A helical minibinder for a mycobacterial MmpS family protein

The target, an MmpS family protein from Mycobacteriaceae: MRDTFGVNGGAGSGEGNAGDTKPFHPKHITYEITGVPDGTVDANYRDENGQPHLVDGVPLPWSFTIVTTLPSMSANIVAQGSTTVHALRCRVIVDGEVRDDRNSSEYQPFIYCLVKSV

The starting binder, of 90 residues: SEEILEFILFLLKKLFNYRRKLKAKLKKTGDAEAKAKIAKVNEKLFKLNEALVEFYDDDDFLGEDEEDEAKEILEEVRAAVENDEDFDFN

The predicted pose of the binder on its target:
């Protein structure tokens, strides 16, 4: 109908009945890190396969999105700012919803954000 | 439980600091030994991240068995770190 919002209910099976069980919806996980002042971070995050990944010297602000089909994956990031960074903020966003949001204003620029199960 | 989480975060911080020193050494000398040490530090960081997830987000206390498992992971990482001559635990 005109409700661009949604498919009609009569096709609850229609559009995607896909002839299968539609067991899952791929999830979009975004890791965000911002700093004050801008600088760089070294970060360890989980990739779309649940495997750890390290990146070095990435410029702030940093945002990275993965798409996962793992139904209960942990999504976490730990990061250390370059020596000029005084404060960090991290967020983990799952399908547009902020699931963790932390700030650190320590003299050691270290931060983590974590969603145990997406 | 809260003590264990704080210890995990402490170890993560220390490993990141050590890794930064190793990266500077690698950049300065190109030393294969420094590169190998960075790879081992990366392994420890990955294991500590697993422990962090295990202990995090438990509104309830950890059961005794779960706490024991986490302590084993931490001890494995601690032992591996202690075998590294250049690591400064302080």
């Amino acid at each position: 109908m005109r409700d661009t919002f949604g498919v009609n209910g009569g096709a609850g099976s229609g559009e995607g009945n896909a002839g299968d069980t539609k067991p899952f919806h791929p999830k979009h996980i975004t890791y965000e890190i911002t700093g004050v002042p801008d600088g760089t971070v070294d970060a360890n995050y989980r990739d779309e396969n649940g495997q750890p990944h390290l990146v070095d010297g990435v410029p702030l602000p940093w945002s990275f999105t993965i798409v996962t089909t793992l139904p209960s994956m942990s999504a976490n990031i730990v990061a250390q700012g370059s020596t000029t960074v005084h404060a960090l903020r991290c967020r983990v966003i799952v399908d547009g919803e902020v699931r963790d949001d932390r700030n650190s204003s320590e003299y050691q620029p270290f931060i983590y954000c974590l969603v145990k199960s997406v | 439980s809260e003590e264990i989480l704080e210890f995990i975060l402490f170890l993560l911080k220390k490993l990141f600091n050590y890794r930064r020193k190793l990266k500077a050494k690698l950049k300065k000398t190109g030393d294969a030994e420094a590169k190998a040490k960075i790879a081992k530090v990366n392994e420890k960081l990955f294991k500590l991240n697993e422990a962090l997830v295990e202990f995090y987000d438990d509104d309830d206390f950890l059961g005794e068995d779960e706490e024991d498992e986490a302590k084993e992971i931490l001890e494995e990482v601690r032992a591996a770190v202690e075998n590294d001559e250049d690591f400064d635990f302080n």

The site lies mainly on the target's β-strands. Target Val78, Phe110, Tyr112 and Leu114 offer nonpolar surface, as do Pro52 and Leu54, while Asp42 and Asp56 supply negative charge and Asn76 and Gln80 offer hydrogen bonds. The binder covers this face with its first two helices and the loop that follows them.

All structures and binding outcomes here are computed, and none has been tested by experiment. Every mutation is in the binder, and each design is made from, and compared with, the best design so far.

Design 1. Lys13→Arg/Phe16→Trp/Lys23→Arg/Leu45→Lys leaves predicted affinity about the same. Arg13 keeps the salt bridge to target Glu106, and the larger Trp16 ring extends to target Ala43, Asn44 and Ala79. Binder Arg20 replaces residue 23 as a partner of target Asp42, while Lys45 only grazes target Leu54, where leucine was packed. Gains and losses may cancel, and the starting design stays.

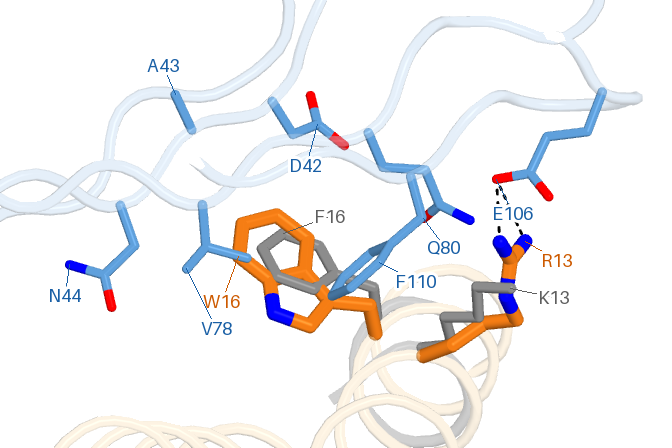
Phe16→Trp and Lys13→Arg near target Val78, Glu106 and Phe110, with old side chains gray, new ones orange and target residues blue. Each close-up shows one of several predicted models, with close polar atoms joined by dashes; some don't hold up in repeat predictions, and the text doesn't count them.

Design 2. Arg19→Tyr/Arg20→Glu/Phe46→Tyr underperforms in silico. Tyr19 rests against target Leu54 and Asp56 but cannot reproduce arginine's salt bridges to target Asp42 and Asp56. Glu20 gives up hydrogen bonds to target Gln80 and Gly81 and sits near the like-charged Asp42, and Tyr46 retains only target Pro52. Lost charge pairing at position 19 is a plausible cause, though it is not isolated.

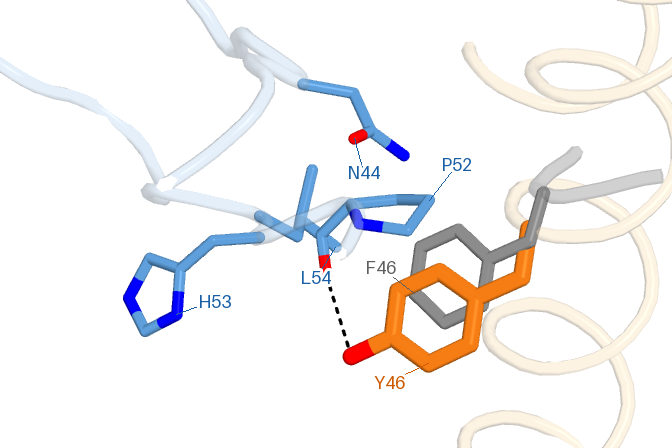
Phe46→Tyr beside target Asn44, Pro52 and Leu54.

Design 3. With Phe16→Arg/Arg20→Glu/Val53→Thr/Tyr56→His, predicted affinity is far lower. The binder cannot be placed reliably, so its new contacts are unknown. Phe16 previously lay against target Val78 and Phe110, and Val53 against target Leu114. Putting charged or polar groups on these nonpolar surfaces may be costly.

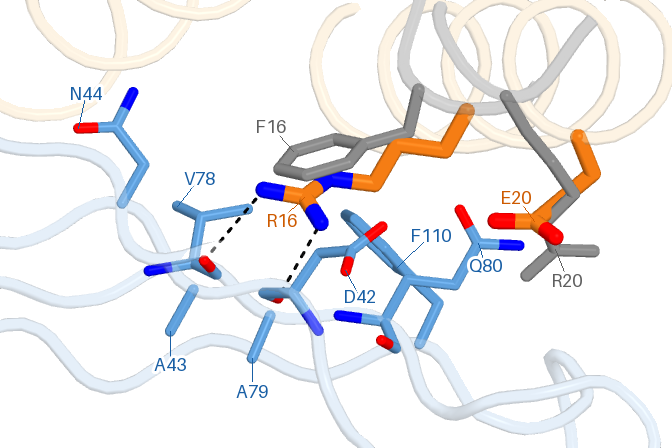
Phe16→Arg and Arg20→Glu with target Asp42, Val78, Gln80 and Phe110.

Design 4. Lys13→Leu/Arg20→Glu/Glu50→Asp performs on a par with the starting design in silico and is not kept. Leu13 stays on target Phe110 without the salt bridge to Glu106, and Glu20 again trades its hydrogen bonds for proximity to target Asp42. Asp50 gains a salt bridge to target Arg46, which may compensate. Glu20 is thus tolerated in at least this combination.

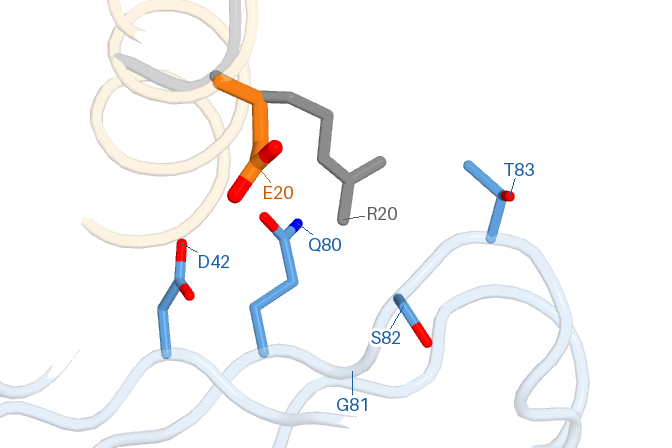
Arg20→Glu near target Asp42, Gln80 and Gly81.

Design 5. Lys21→Met/Tyr56→His/Ala79→Lys makes no clear difference to predicted affinity and is set aside. Binder positions 21 and 79 have no lasting contact with the target before or after. His56 preserves tyrosine's hydrogen bond to target Arg102 and its packing against Tyr112 and Leu114, suggesting that another polar ring can serve here.

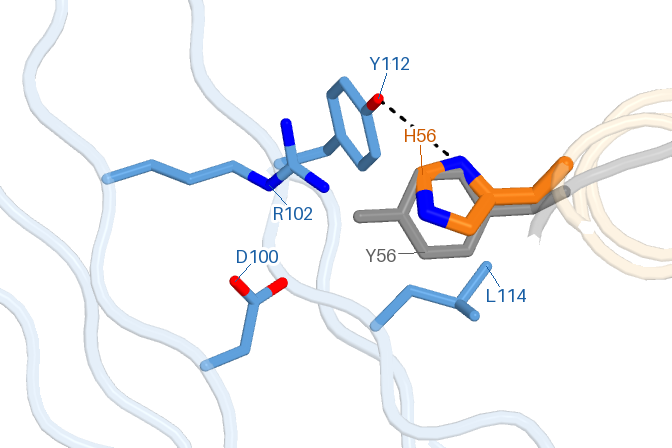
Tyr56→His among target Arg102, Tyr112 and Leu114.

Design 6. Leu45→Ile/Ala51→Phe outperforms the starting design in silico, and both mutations are carried forward. The β-branched Ile45 lies against target Asn44, whereas leucine met Leu54. Binder Phe16 now reaches target Leu54, and binder Lys23 adds packing against target Asp56. Phe51 makes no persistent target contact, so the gain may reflect repacking to which either mutation could contribute.

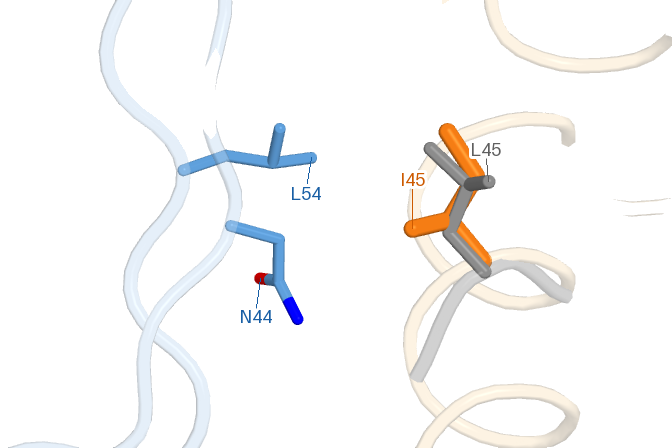
Leu45→Ile beside target Asn44 and Leu54.

Design 7. Leu9→Ala/Val53→Pro/Asp58→Pro has lower predicted affinity than design 6. Ala9 still meets target Tyr112, and position 58 loses only a marginal contact. Pro53 touches target Asn76 and Lys116, but the backbone hydrogen bonds from binder residues 53, 54 and 56 to Lys116 disappear. Proline restricts the backbone and may distort the end of helix 2 and the adjoining loop.

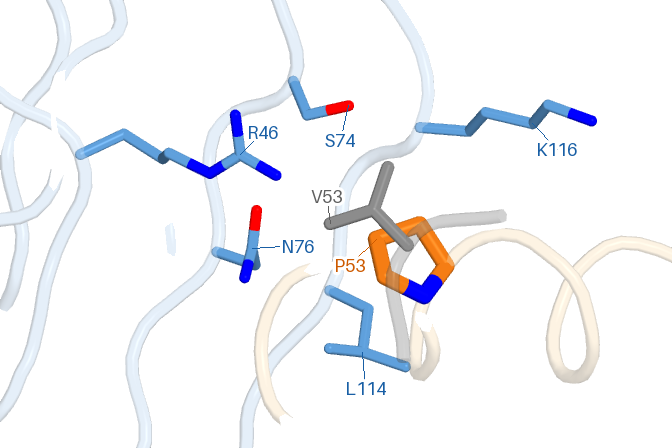
Val53→Pro near target Ser74, Asn76, Leu114 and Lys116.

Design 8. Lys23→Asn/Leu52→Met roughly matches the best design so far in silico and is not adopted. The short, neutral Asn23 loses the salt bridges to target Asp42 and Asp56, and binder Arg20 lets go of target Gln80. Residue 52 shifts from target Leu114 to Val78 and Tyr112. Either this packing offsets the losses or the lost contacts contribute little.

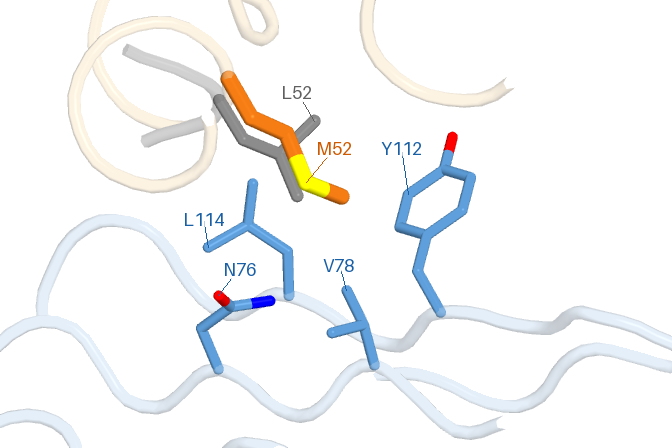
Leu52→Met with target Val78, Tyr112 and Leu114.

Design 9. After Asn17→Thr/Asn42→Ser/Asp58→Glu/Asp60→Glu, predicted affinity is essentially unchanged, and design 6 stays. Thr17 maintains hydrogen bonding to target Gln80, while Ser42 largely withdraws from target Leu54. In the binder's loop, a faint contact with target Lys116 passes from residue 58 to residue 60. These positions appear to accept modest polar substitutions.

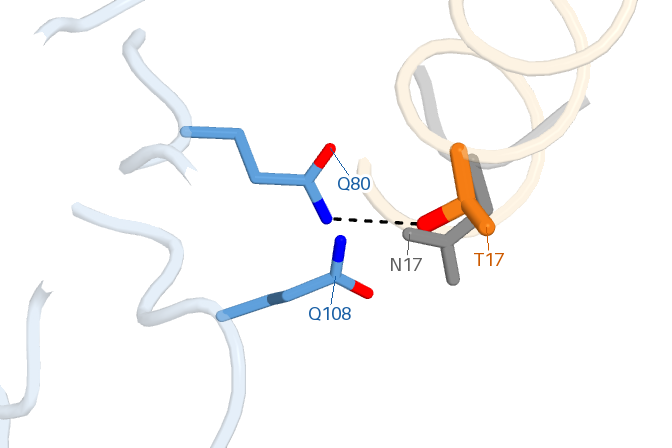
Asn17→Thr beside target Gln80 and Gln108.

Design 10. Leu5→Phe/Lys44→Trp/Phe46→Tyr gives higher predicted affinity and becomes the best design so far. Phe5 settles against target Tyr112, which leucine scarcely reached. Tyr46 keeps phenylalanine's contacts with target Asn44, Pro52 and Leu54, and Trp44 has no stable target partner. Binder Ile45 and Asn49 gain packing against target Leu54 and Val78, respectively. The new aromatic contact is an attractive explanation, but the mutations are not tested separately.

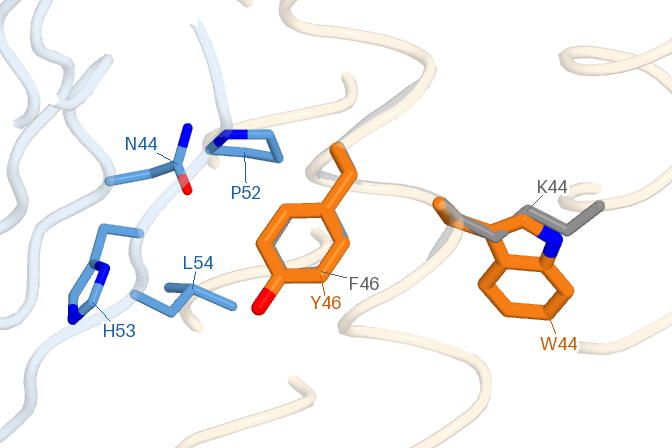
Phe46→Tyr and Lys44→Trp with target Asn44, Pro52 and Leu54.

Design 11. Lys23→Asn/Asn49→Ile underperforms design 10 by a wide margin in silico. No dependable model of the complex emerges. Since Asn23 is tolerated in design 8, suspicion falls on Ile49, whose side chain cannot form asparagine's hydrogen bond to target Asn76. The backgrounds differ, however, so this remains an inference.

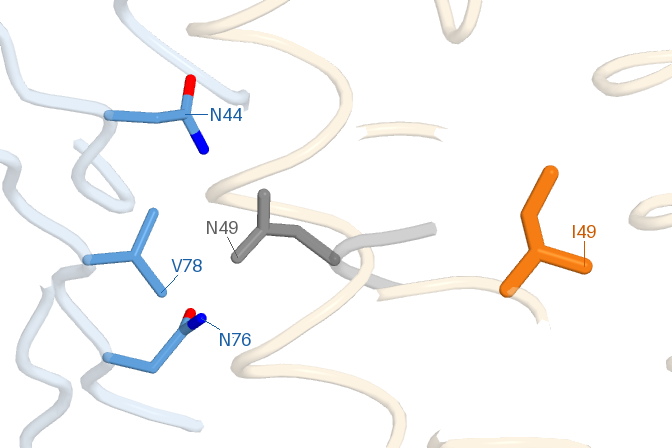
Asn49→Ile, superimposed on the earlier design's pose, near target Asn44, Asn76 and Val78.

Design 12. For Leu9→Asp/Phe16→Tyr/Arg20→Gln, predicted affinity is much lower. Asp9 nearly loses target Tyr112, and Gln20 lacks arginine's hydrogen bond to the backbone of target Gly81. Tyr16 gains a hydrogen bond to the backbone of target Val78 but leaves Asp42, Ala43 and Leu54. The added polar contact apparently does not repay the lost packing.

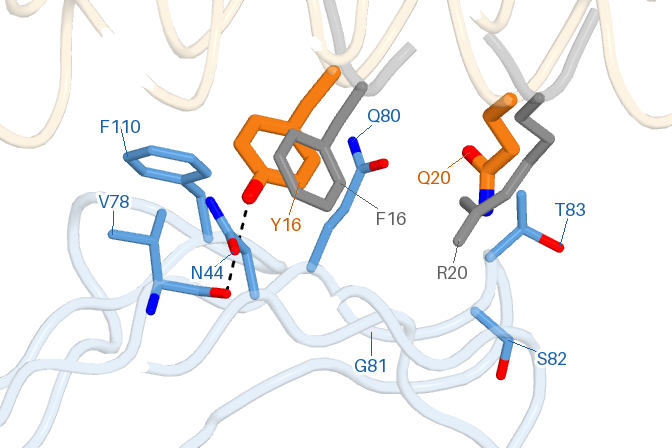
Phe16→Tyr and Arg20→Gln near target Val78, Gln80, Gly81 and Phe110.

Design 13. Asn17→Val/Arg19→Gln underperforms the best design so far in silico. Val17 can hydrogen-bond to target Gln80 only through backbone atoms. Gln19 loses both the salt bridge to target Asp56 and the packing against target Leu54, which also parts from binder Phe16 and Ile45. As in design 2, the result is consistent with a need for a long, positive side chain at position 19.

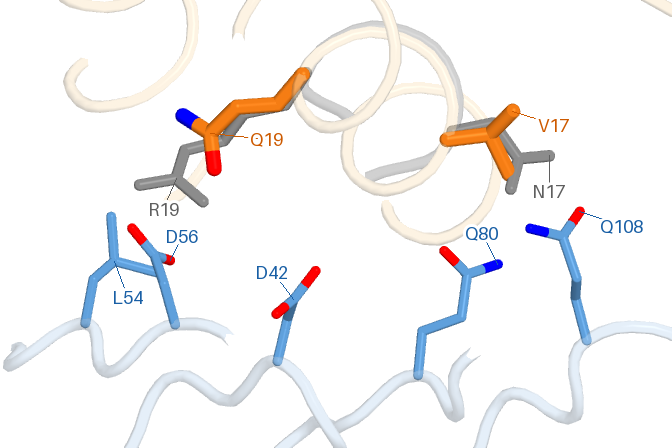
Arg19→Gln and Asn17→Val with target Leu54, Asp56 and Gln80.

Design 14. Leu12→Tyr/Lys13→His/Asn17→Gln/Arg19→Asp lowers predicted affinity sharply. Asp19 places a negative charge next to target Asp56, probably turning attraction into repulsion. His13 loses the salt bridge to target Glu106, and Gln17 hardly reaches target Gln80. New contacts, including a hydrogen bond from Tyr12 to target Asn44 and packing of His13 against target Tyr107, do not rescue the design.

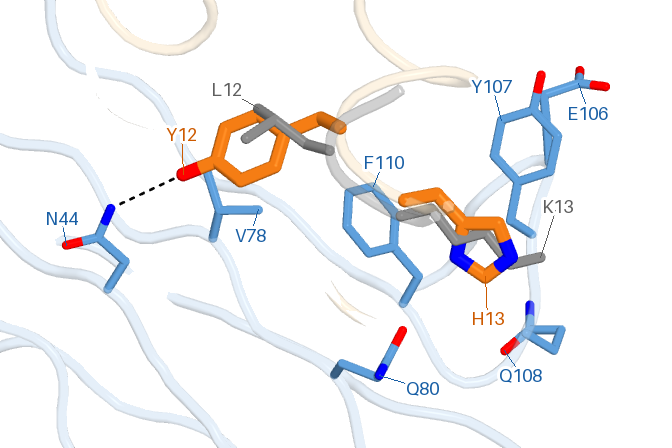
Lys13→His and Leu12→Tyr among target Asn44, Glu106, Tyr107 and Phe110.

Design 15. Leu9→Met/Ile45→Met/Asn49→Phe/Glu50→Lys greatly underperforms in silico. The binder adopts a different pose in which none of the mutated residues holds a contact. Their packing against target Tyr112, Asn44 and Leu54 is gone, along with the hydrogen bond to target Asn76 and the salt bridge to target Arg46. A bulky Phe49 and a positive Lys50 may both be poorly suited to the original arrangement.

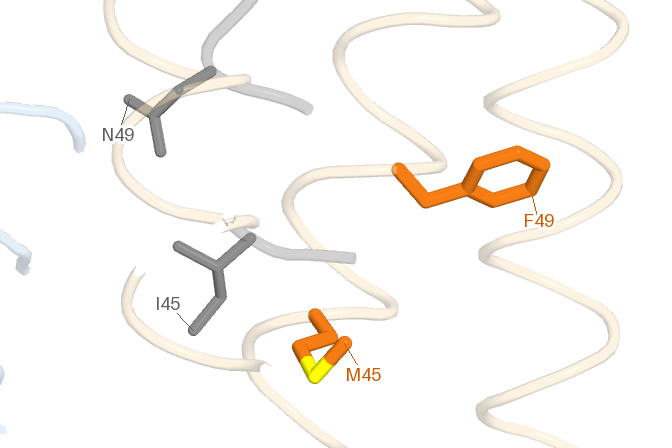
Asn49→Phe and Ile45→Met, with the old binder superimposed on the new pose and no target residue near enough to draw.

Design 16. With Lys13→Gly/Asn17→Ser/Glu50→Asp/Ala79→Ser, predicted affinity is higher than for design 10, and all four mutations are kept. Gly13 gives up lysine's contacts with target Glu106 and Phe110 but forms a backbone hydrogen bond to target Gln80, while binder Leu9 now reaches Phe110. Ser17 and Asp50 preserve the links to target Gln80 and Arg46, and Ser79 has no regular contact. Smaller side chains may let helix 1 sit closer to the strands.

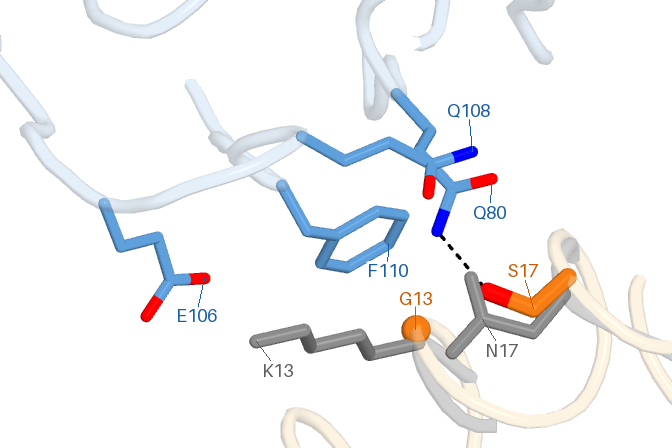
Lys13→Gly and Asn17→Ser near target Gln80, Glu106 and Phe110.

Design 17. Phe16→Tyr/Arg20→Thr/Tyr56→Pro falls far below design 16 in predicted affinity. Tyr16 loses target Ala43 and Leu54, and Thr20 loses arginine's bonds to target Asp42 and Gly81. Pro56 neither hydrogen-bonds to target Arg102 nor covers Leu114. Binder Phe55 and Asp57 pick up target Lys116, but this seems too little to offset disruption in both helix 1 and the loop.

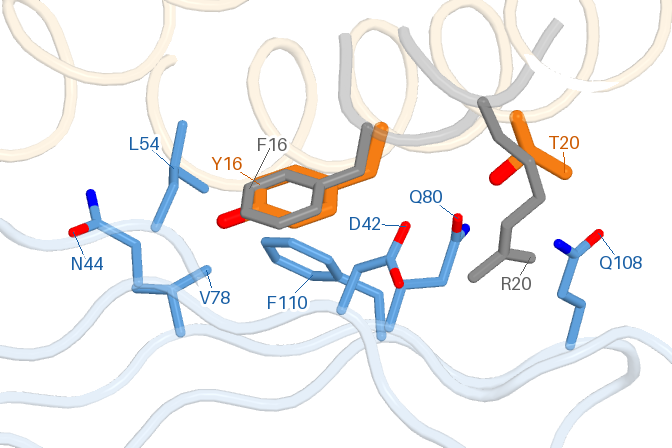
Phe16→Tyr and Arg20→Thr with target Asp42, Leu54, Val78 and Gln80.

Design 18. Phe16→Tyr/Val53→Glu/Tyr56→Asn strongly underperforms in silico. Tyr16 hydrogen-bonds to the backbone of target Val78 but again leaves Ala43 and Leu54. Glu53 gains a salt bridge to target Arg46 and a hydrogen bond to Asn76, yet both it and Asn56 abandon target Leu114, and the bond to target Arg102 is lost. New polar contacts again appear a poor exchange for nonpolar packing.

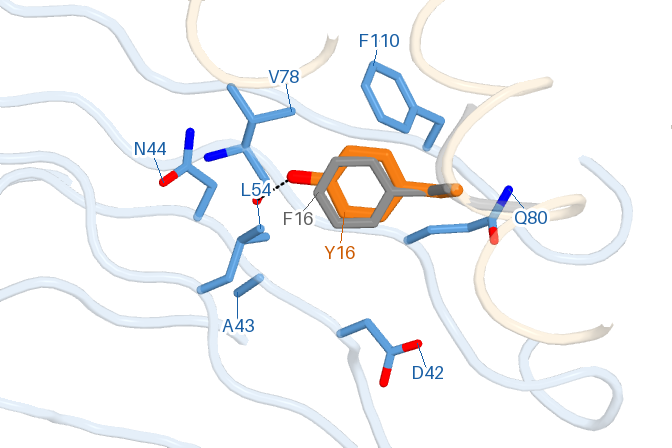
Phe16→Tyr among target Ala43, Leu54, Val78 and Phe110.

The best design overall is design 16, which has a confidently modeled interface and far higher predicted affinity than the start. It carries Leu5→Phe/Lys13→Gly/Asn17→Ser/Lys44→Trp/Leu45→Ile/Phe46→Tyr/Glu50→Asp/Ala51→Phe/Ala79→Ser.

Its sequence: SEEIFEFILFLLGKLFSYRRKLKAKLKKTGDAEAKAKIAKVNEWIYKLNDFLVEFYDDDDFLGEDEEDEAKEILEEVRSAVENDEDFDFN

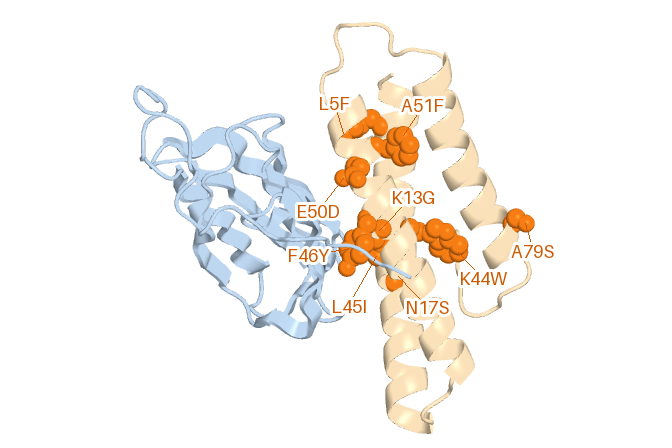
The final complex, with the target pale blue, the binder pale orange and side chains that differ from the start as orange spheres.

On binder helix 1, the predictions favor a nonpolar aromatic ring at position 16, spanning target Leu54, Val78 and Phe110. Phenylalanine serves, and tryptophan appears tolerated. Binder Phe5, Leu9 and Leu12 extend the packing over target Phe110 and Tyr112, while small residues at 13 and 17 suit the approach to target Gln80. Positive side chains at 19, 20 and 23 complement target Asp42 and Asp56, with Arg19 seemingly the least replaceable.

On helix 2 and the loop, they favor Ile45 and an aromatic residue at 46 near target Asn44, Asn49 opposite target Asn76, and an acid at 50 facing target Arg46. Binder Val53 and a hydrogen-bonding ring at 56 cover target Leu114, with the ring reaching target Arg102 and the nearby backbone engaging target Lys116.

The predictions disfavor tyrosine or arginine at binder position 16, an acid at 9 or 19, bulky nonpolar residues at 49, polar residues at 53, and proline at 53 or 56. Each of these appears only alongside other mutations, so its individual cost is inferred.